The target is galactose-6-phosphate isomerase subunit LacB, from bacteria.

Target sequence: MKIALGCDHIVTDIKDKLKEKLTKDGHQVIDVGTYDFVRTHYPIFGQNAAELVVNKKADIAVIICGTGVGISNSAQKVKGARVALVRDLTQARFARKQYDANIIAFGGKITGLGIIEEAIDIFIRTKFRGDRKVVEYLDSIVKEYKEVSFAKELKDWDEGKYHD

Starting nanobody, numbered like the target by simple position along the chain: QVQLQESGGGLVQAGGSLRLSCAKSGRGYTLITMGWFRQAPGKEREFVAAIRLASVDANYADSVKGRFTILRDKGMNTAYLQMNSLEPEDTAVYYCAATVSPERREEYFLFWGQGTQVTVSS

This is the structural model for those sequences.
């Protein structure tokens, strides 16, 4: 399956380990960054991962930041994105089973890599068994998505203006 | 929808120079990598050059190193290919491509232009 993979600078090492795992499992990984530990603007990577999914360039996305909260909220703004921020295997299963989530998110400082890996496997393998009309209603709530240009933020990132 | 439009192709004599441009239009996606591929008649499409838009890190096919330079504008919506010391073997349709990842292998490029012809005469 095609899997978009995105993260912020806090958890790039975890994203790289997940890329290796998913590639070994036979998936095509589309790594949308970030790719080093230089502070970044995480909505860029959340938005790009979500865009790949909703435009059918990827089947699902996996997105990670420190807590998962920022990147998951940012991805959820994209029309057609169904993002689940999960902490355990039960949430991963329910996200697919009940809501047909197409994006799974984690906090790399919250959930250990072993649980993240198993949660991704469960998310991929669990079939939807919920009410499709509920899913269609949720998708319809966002009537128009107005894309935001991140050109300034990307330039600021390249110039090292994101620090703490 | 992202669209890529090439320009700057044409006929040039061997030893000459051309500069290709590729402009992104349309909404959606923050592009991370842009690149150029080419296809000569009867041959498979091959990699020429790619650039990571933020860091301006570039790489080249061995056949064009030292002769071609990939550049981008400050707005990160346009990539350029400066082609110097052109040879007849450089004759091809040149395609611009872009992706939302730092990957530079052809299968990771998601958006493609329609191509611009470059012809290098003897």
């Amino acid at each position: 399956m095609k899997i978009a993979l995105g993260c912020d600078h806090i958890v790039t090492d975890i994203k790289d380990k997940l890329k290796e795992k998913l590639t070994k499992d036979g998936h095509q990984v589309i790594d949308v960054g970030t790719y080093d530990f230089v502070r970044t603007h995480y909505p860029i990577f959340g938005q790009n991962a979500a865009e790949l999914v909703v435009n059918k360039k990827a089947d699902i996305a996996v997105i990670i930041c420190g807590t998962g909260v920022g990147i998951s909220n940012s991805a959820q703004k994209v029309k057609g994105a169904r993002v689940a921020l999960v902490r355990d295997l039960t949430q991963a299963r329910f996200a697919r089973k009940q809501y047909d989530a197409n994006i799974i998110a984690f906090g790399g400082k919250i959930t250990g890599l072993g649980i993240i890996e198993e949660a991704i496997d469960i998310f991929i393998r669990t079939k939807f068994r919920g009410d499709r009309k509920v899913v269609e209603y949720l998708d319809s709530i966002v009537k128009e998505y107005k894309e935001v240009s991140f050109a300034k933020e990307l330039k600021d990132w390249d110039e090292g203006k994101y620090h703490d | 929808q992202v669209q890529l439009q090439e320009s700057g192709g044409g006929l040039v004599q061997a030893g000459g120079s051309l500069r290709l441009s590729c402009a992104k239009s349309g909404r959606g996606y923050t592009l991370i990598t842009m690149g150029w591929f080419r296809q000569a008649p009867g041959k498979e499409r091959e990699f020429v050059a790619a650039i990571r838009l933020a860091s301006v890190d570039a790489n080249y096919a061995d056949s064009v190193k030292g002769r071609f330079t990939i550049l981008r504008d400050k707005g990160m919506n346009t990539a350029y290919l400066q082609m110097n010391s052109l040879e007849p073997e450089d004759t091809a349709v040149y395609y611009c491509a872009a992706t939302v990842s730092p990957e530079r292998r052809e299968e990771y490029f998601l958006f493609w232009g329609q191509g611009t012809q470059v012809t290098v005469s003897s």

Everything said here about structure and binding comes from computer predictions, not from laboratory measurements.

## Candidate 1: Y29F

This substitution, in CDR1 of the nanobody, replaces Tyr29 with phenylalanine, which keeps the aromatic ring but drops the hydroxyl. Predicted binding is essentially unchanged, so the starting design remains the best design so far. Neither version gives a binding pose reliable enough to read contacts from. The result therefore cannot show whether the hydroxyl matters once the nanobody is properly seated.

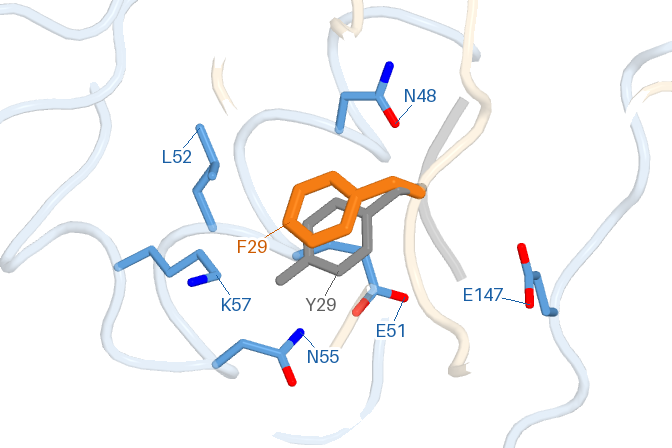
Close-up of Y29F, with the old side chain gray, the new one orange and target residues, including Glu51, Leu52 and Asn55, blue. Only one of the repeated predictions is pictured each time, with dashes for its possible hydrogen bonds; the text goes by what most predictions agree on, which may be fewer bonds.

## Candidate 2: R104M/Y108D

Two CDR3 residues change together: Arg104 becomes methionine and Tyr108 becomes aspartate. The pair is predicted to bind more tightly than the starting design, and it is carried forward as the best design so far. The loop loses one positive charge and gains one negative charge. Yet neither Met104 nor Asp108 holds a lasting contact with the target, so the contacts do not explain the gain. Nor can it be assigned to either substitution alone.

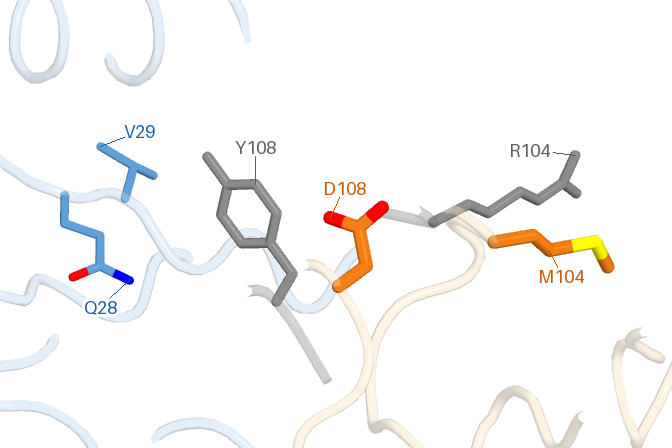
Close-up of R104M and Y108D, with target residues Gln28 and Val29.

## Candidate 3: R105E

Arg105, also in CDR3, becomes glutamate, which reverses its charge. The candidate is expected to be a weaker binder, and the best design so far is kept. Arg105 makes no lasting contact with the target, and the glutamate version has no dependable pose. Charge at this position seems to matter, but the contacts do not say how.

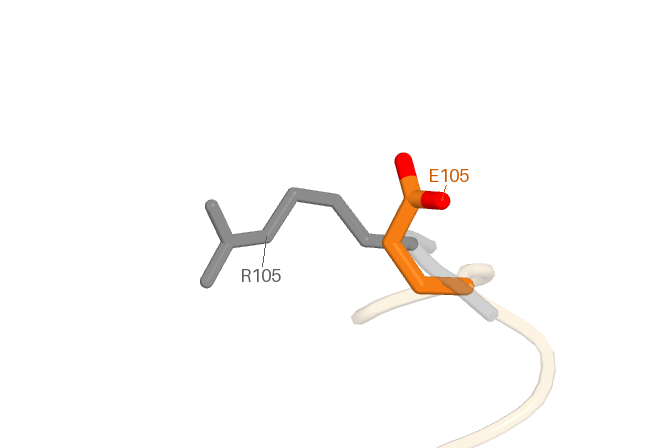
Close-up of R105E, where no target residue is close enough to be drawn.

## Candidate 4: S55N/V100W

Here Ser55 in CDR2 becomes asparagine and Val100 in CDR3 becomes tryptophan. Predicted affinity decreases sharply, and the best design so far stands. In that design, the backbone of Ser55 hydrogen-bonds to the target's Asp158, while Val100 rests against Val32 and Asn48. With both substitutions, no reliable pose remains. Tryptophan is far bulkier than valine and may not fit the same space, but the pair leaves open how much each change contributes.

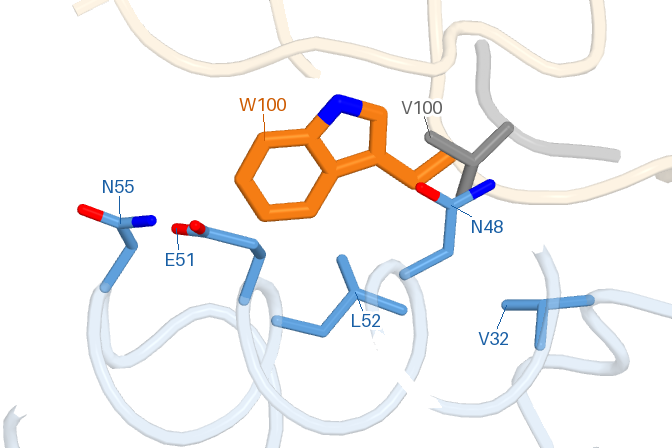
Close-up of V100W, with target residues including Val32, Asn48 and Leu52.

## Candidate 5: V100R

Val100 changes alone this time, to arginine. The candidate is predicted to bind much more weakly, so the substitution is not kept. Valine's contacts with Val32 and Asn48 can no longer be placed with any confidence. A likely reason is that a long, charged side chain is a poor replacement for a small nonpolar one beside Val32. Because nothing else changes, the loss belongs to this position.

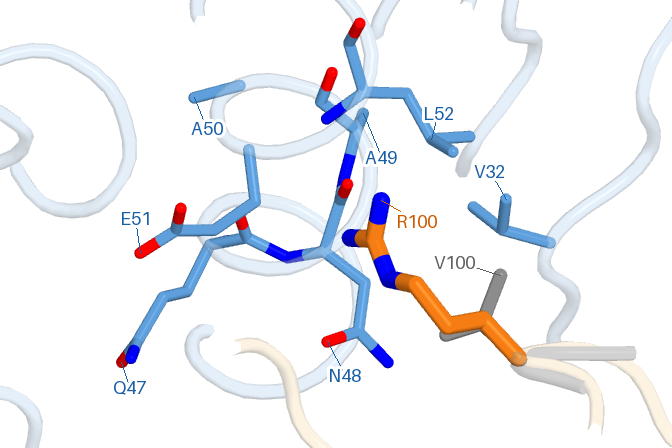
Close-up of V100R, laid onto the earlier design's pose, with target residues including Val32, Asn48 and Leu52.

## Candidate 6: Y29M

Tyr29 is now replaced by methionine, which is flexible and nonpolar. This is expected to be a weaker binder, and the best design so far does not change. There, the Tyr29 side chain hydrogen-bonds to the backbone of the target's Glu51 and to Asn55, and it also lies against Glu51 and Leu52. The methionine version has no trustworthy pose. Methionine can still offer nonpolar surface but cannot replace the hydroxyl's hydrogen bonds, which may account for the drop.

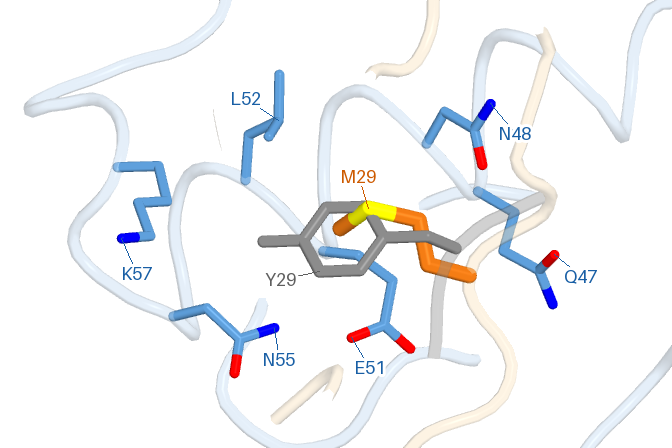
Close-up of Y29M, with target residues including Glu51, Leu52 and Asn55.

## Candidate 7: S55T/V100S

Ser55 becomes threonine, a modest change, and Val100 becomes serine, which is small and polar. Predicted binding is greatly reduced, and the earlier design is retained. The backbone hydrogen bond from position 55 to Asp158 and the valine's packing on Val32 and Asn48 both lose their dependable placement. Serine offers less nonpolar surface than valine, a plausible part of the problem, though the two changes are not separated.

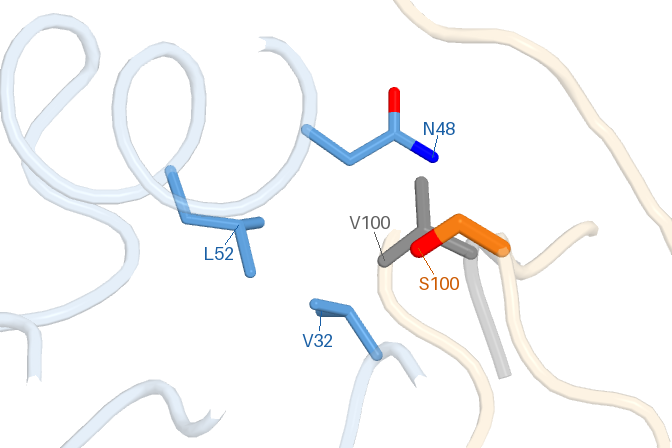
Close-up of V100S, with target residues Val32, Asn48 and Leu52.

## Candidate 8: Y29R/L110D

Tyr29 becomes arginine, and Leu110 in CDR3 becomes aspartate. The pair is predicted to bind far more weakly, and neither change is carried forward. Tyr29 had its hydrogen bonds to Glu51 and Asn55 and its packing on Glu51 and Leu52, whereas Leu110 made only slight contact with Leu52 and Lys57. No reliable pose survives. Both substitutions put a charge where an uncharged side chain had been near Leu52, which may be unfavorable, but their shares cannot be told apart.

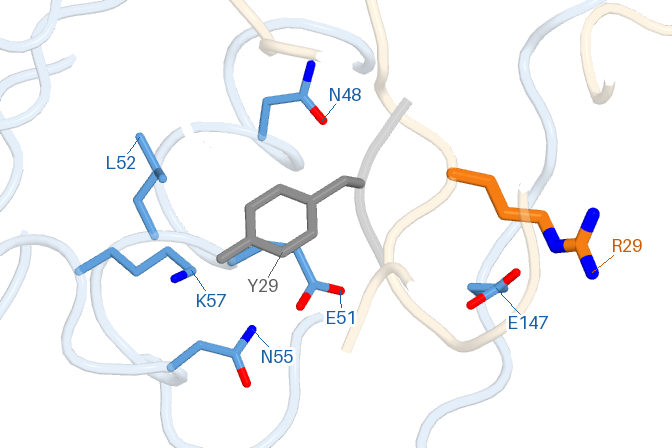
Close-up of Y29R, laid onto the earlier design's pose, with target residues including Glu51, Leu52 and Asn55.

## Candidate 9: A54P/A58T

Two CDR2 alanines change: Ala54 to proline and Ala58 to threonine. Predicted affinity increases by a large margin, and this becomes the best design so far. Ala54 had rested on the target's Leu154; Pro54 instead sits against Trp157 and Asp158. Nearby, the nanobody's Leu53 now packs on Leu154 and Trp157, and Lys24 forms a salt bridge with Glu147. Contacts from Arg27 to Glu147 and from Thr30 to Phe150 are lost.

Proline's larger nonpolar surface may suit Trp157 better than alanine's. Thr58 has no lasting target contact, but since the two arrived together, its contribution remains unknown.

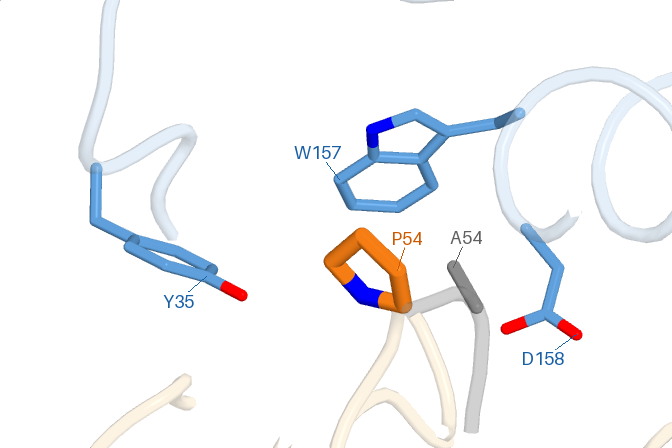
Close-up of A54P, with the old binder laid onto the new pose and target residues Tyr35, Trp157 and Asp158.

## Candidate 10: Y29G

Glycine replaces Tyr29, removing the side chain altogether. The candidate is predicted to bind more weakly, and the best design so far is unchanged. The tyrosine's hydrogen bonds to Glu51 and Asn55 disappear, along with its packing on Glu51 and Leu52. In exchange, the Gly29 backbone hydrogen-bonds to Glu147, and Arg27 packs on Glu51 and Glu147, while Phe111 loses its contact with Lys57. These new contacts apparently do not make up for the missing aromatic, hydrogen-bonding side chain.

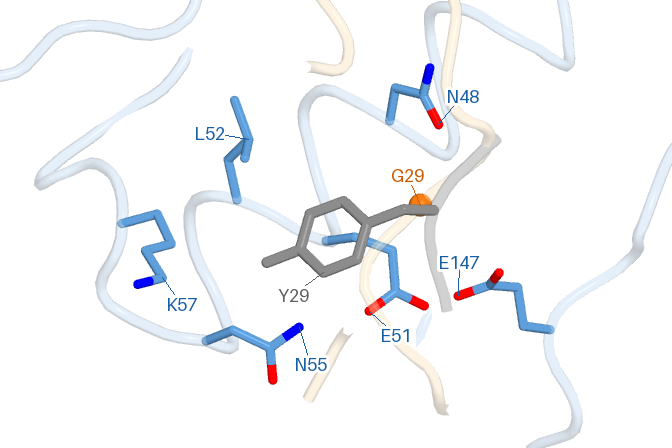
Close-up of Y29G, with target residues including Glu51, Asn55 and Glu147.

## Candidate 11: Y29V/S55L

Tyr29 becomes valine while Ser55 becomes leucine. Predicted binding is much reduced, so both substitutions are dropped. Val29 still touches Glu51 but makes none of tyrosine's hydrogen bonds. Leu55 keeps the backbone hydrogen bond to Asp158 but loses the one made by the serine side chain. The Ser101 side chain also gives up its hydrogen bond to the backbone of Asp31, although Val56 and Val100 gain backbone hydrogen bonds to Asp158 and Tyr35. Trading two polar groups for purely nonpolar ones probably hurts, in proportions this pair cannot reveal.

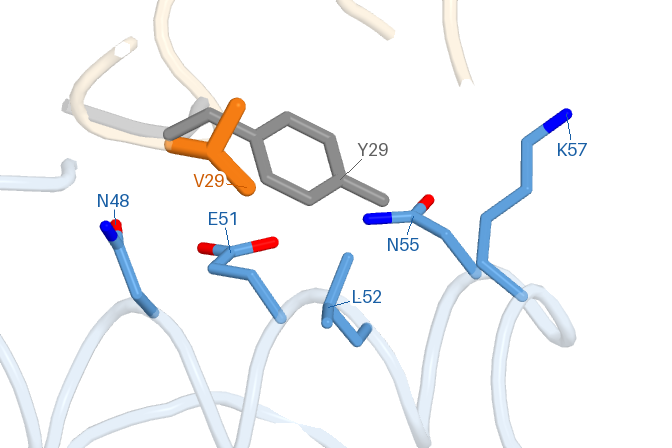
Close-up of Y29V, with target residues including Glu51, Leu52 and Asn55.

## Candidate 12: R27G/Y29R

Within CDR1, Arg27 becomes glycine and Tyr29 becomes arginine. This is expected to be a far weaker binder, and the best design so far stays in place. Arg27 had only marginal contact with Tyr145 and Glu147, whereas Tyr29 was well engaged with Glu51, Leu52 and Asn55. The new pair has no dependable pose. Arginine lacks tyrosine's aromatic ring and may be a poor stand-in at position 29, but the glycine could also contribute.

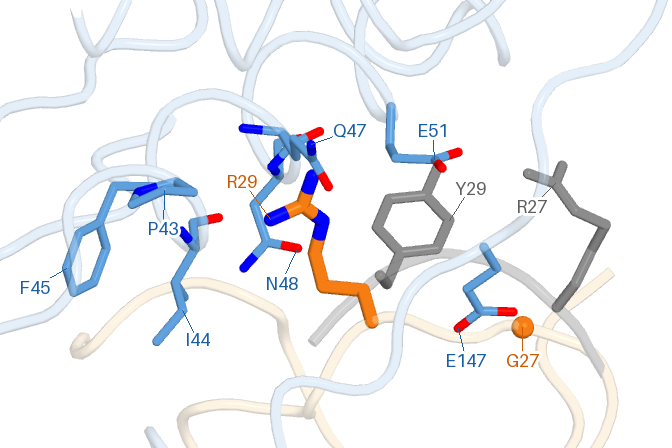
Close-up of R27G and Y29R, laid onto the earlier design's pose, with target residues including Asn48, Glu51 and Glu147.

## Candidate 13: R52S/L53N

Arg52 and Leu53, neighbors in CDR2, become serine and asparagine. Predicted affinity decreases, and the earlier pair is kept. Arg52 had packed on the target's Tyr35; Ser52 has no lasting contact. Leu53 had packed on Leu154, Trp157 and Asp158, with a backbone hydrogen bond to Tyr35, but Asn53 touches only Trp157. Contacts from Met76 to Leu154 and from Ser101 to Asp31 also go. Polar asparagine is likely a poorer match than leucine for Leu154 and Trp157, though the loss of Arg52 may matter too.

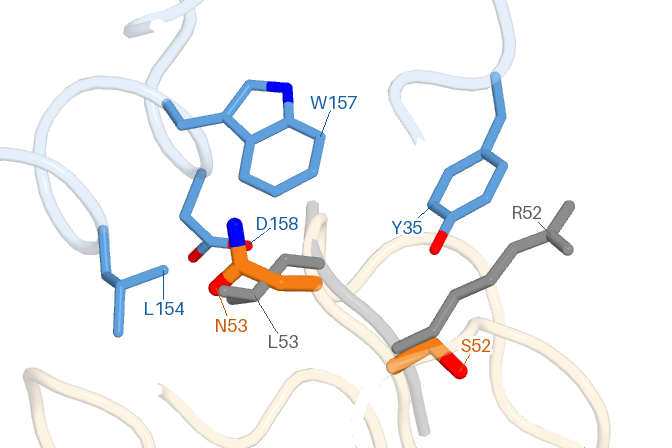
Close-up of R52S and L53N, with target residues Tyr35, Leu154, Trp157 and Asp158.

## Candidate 14: P102N

In CDR3, Pro102 becomes asparagine. The candidate is predicted to bind more tightly and becomes the best design so far. Pro102 had packed on Val32 and Tyr35. Asn102 keeps the contact with Tyr35 and adds a backbone hydrogen bond to it, while giving up Val32. The hydrogen bond from the Ser101 side chain to the backbone of Asp31 is lost as well. Asparagine's backbone can hydrogen-bond more readily than proline's, which may explain the net gain.

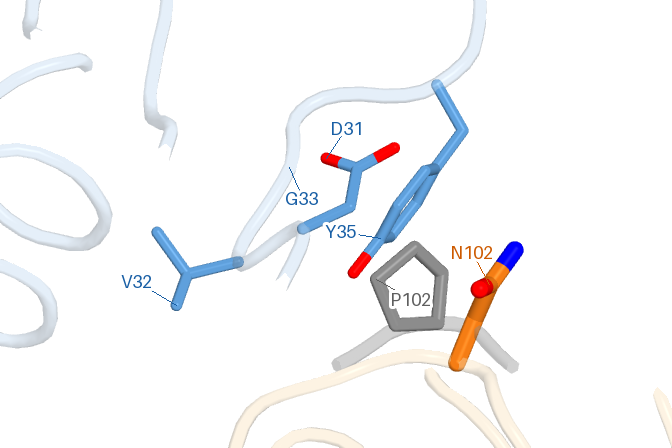
Close-up of P102N, with target residues including Val32 and Tyr35.

## Candidate 15: R27G/F111I

Arg27 becomes glycine again, now alongside Phe111 to isoleucine in CDR3. Predicted binding is reduced, and the best design so far holds. In that design, Arg27 forms a salt bridge with Glu144 and hydrogen-bonds to the backbone of Tyr145; Gly27 only grazes Glu147. Phe111 had packed on Lys57, but Ile111 has no lasting contact. Hydrogen bonds from Gly28 to Glu147 and from Tyr29 to Glu51 also vanish. Losing both the charged and the aromatic side chain may contribute, but the pair does not say which matters more.

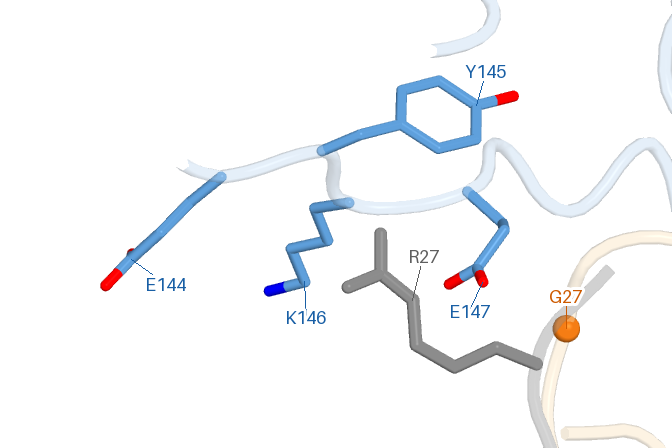
Close-up of R27G, with target residues including Glu144, Tyr145 and Glu147.

## Candidate 16: R27T

Arg27 changes alone, to threonine. Predicted affinity is about the same, and the best design so far is not replaced. Thr27 loses the salt bridge with Glu144 and the hydrogen bond to the Tyr145 backbone, keeping only a faint contact with Glu147. The arginine's contacts, at the exposed edge or not, therefore seem to add little overall.

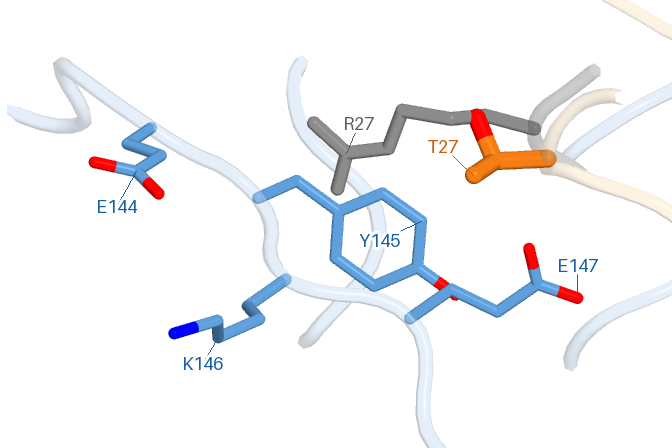
Close-up of R27T, with target residues including Glu144, Tyr145 and Glu147.

## The best design overall

The best design is candidate 14, which combines R104M, Y108D, A54P, A58T and P102N. It is predicted to bind far more tightly than the starting nanobody, though its modelled interface is only moderately certain.

Final sequence: QVQLQESGGGLVQAGGSLRLSCAKSGRGYTLITMGWFRQAPGKEREFVAAIRLPSVDTNYADSVKGRFTILRDKGMNTAYLQMNSLEPEDTAVYYCAATVSNEMREEDFLFWGQGTQVTVSS

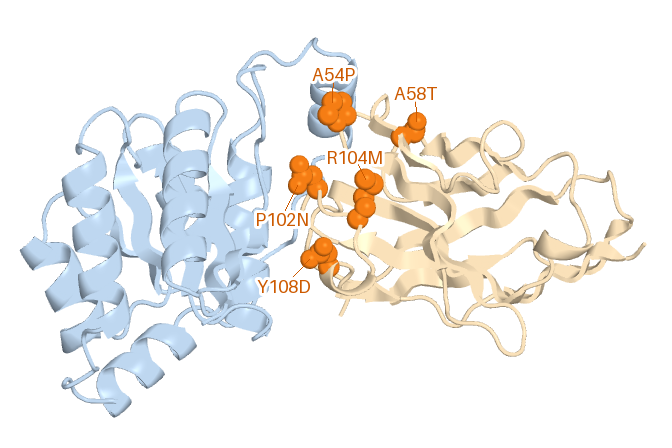
The whole final complex, with the target pale blue, the binder pale orange and the side chains that differ from the start shown as orange spheres.

## What this target wants from a binder

The predictions favor tyrosine at position 29, where it can both pack and hydrogen-bond around Glu51, Leu52 and Asn55. Methionine and glycine each weaken predicted binding on their own. Phenylalanine made no difference in the starting design, but without a reliable pose, so the hydroxyl's value is still uncertain.

At position 100, a compact nonpolar valine suits the patch around Asn48 and Leu52. Arginine is clearly unfavorable there; tryptophan and serine also look poor, although each was tried only alongside a change at Ser55. Keeping Ser55 is the cautious choice, since it hydrogen-bonds to Asp158 and every pair that altered it did much worse.

Against Leu154 and Trp157, the predictions favor nonpolar side chains: leucine at 53 and proline at 54, with the caution that both were tested only in pairs. Asn102, tested alone, is favored for its contacts with Tyr35. Phe111 on Lys57 is worth keeping, on less certain evidence.

Arg27 appears replaceable by threonine, despite its salt bridge. Arg105 should not become glutamate, even though no contact explains why. The lesson for design is to protect the well-packed, hydrogen-bonded center first, and to avoid placing charge at positions 29 and 100.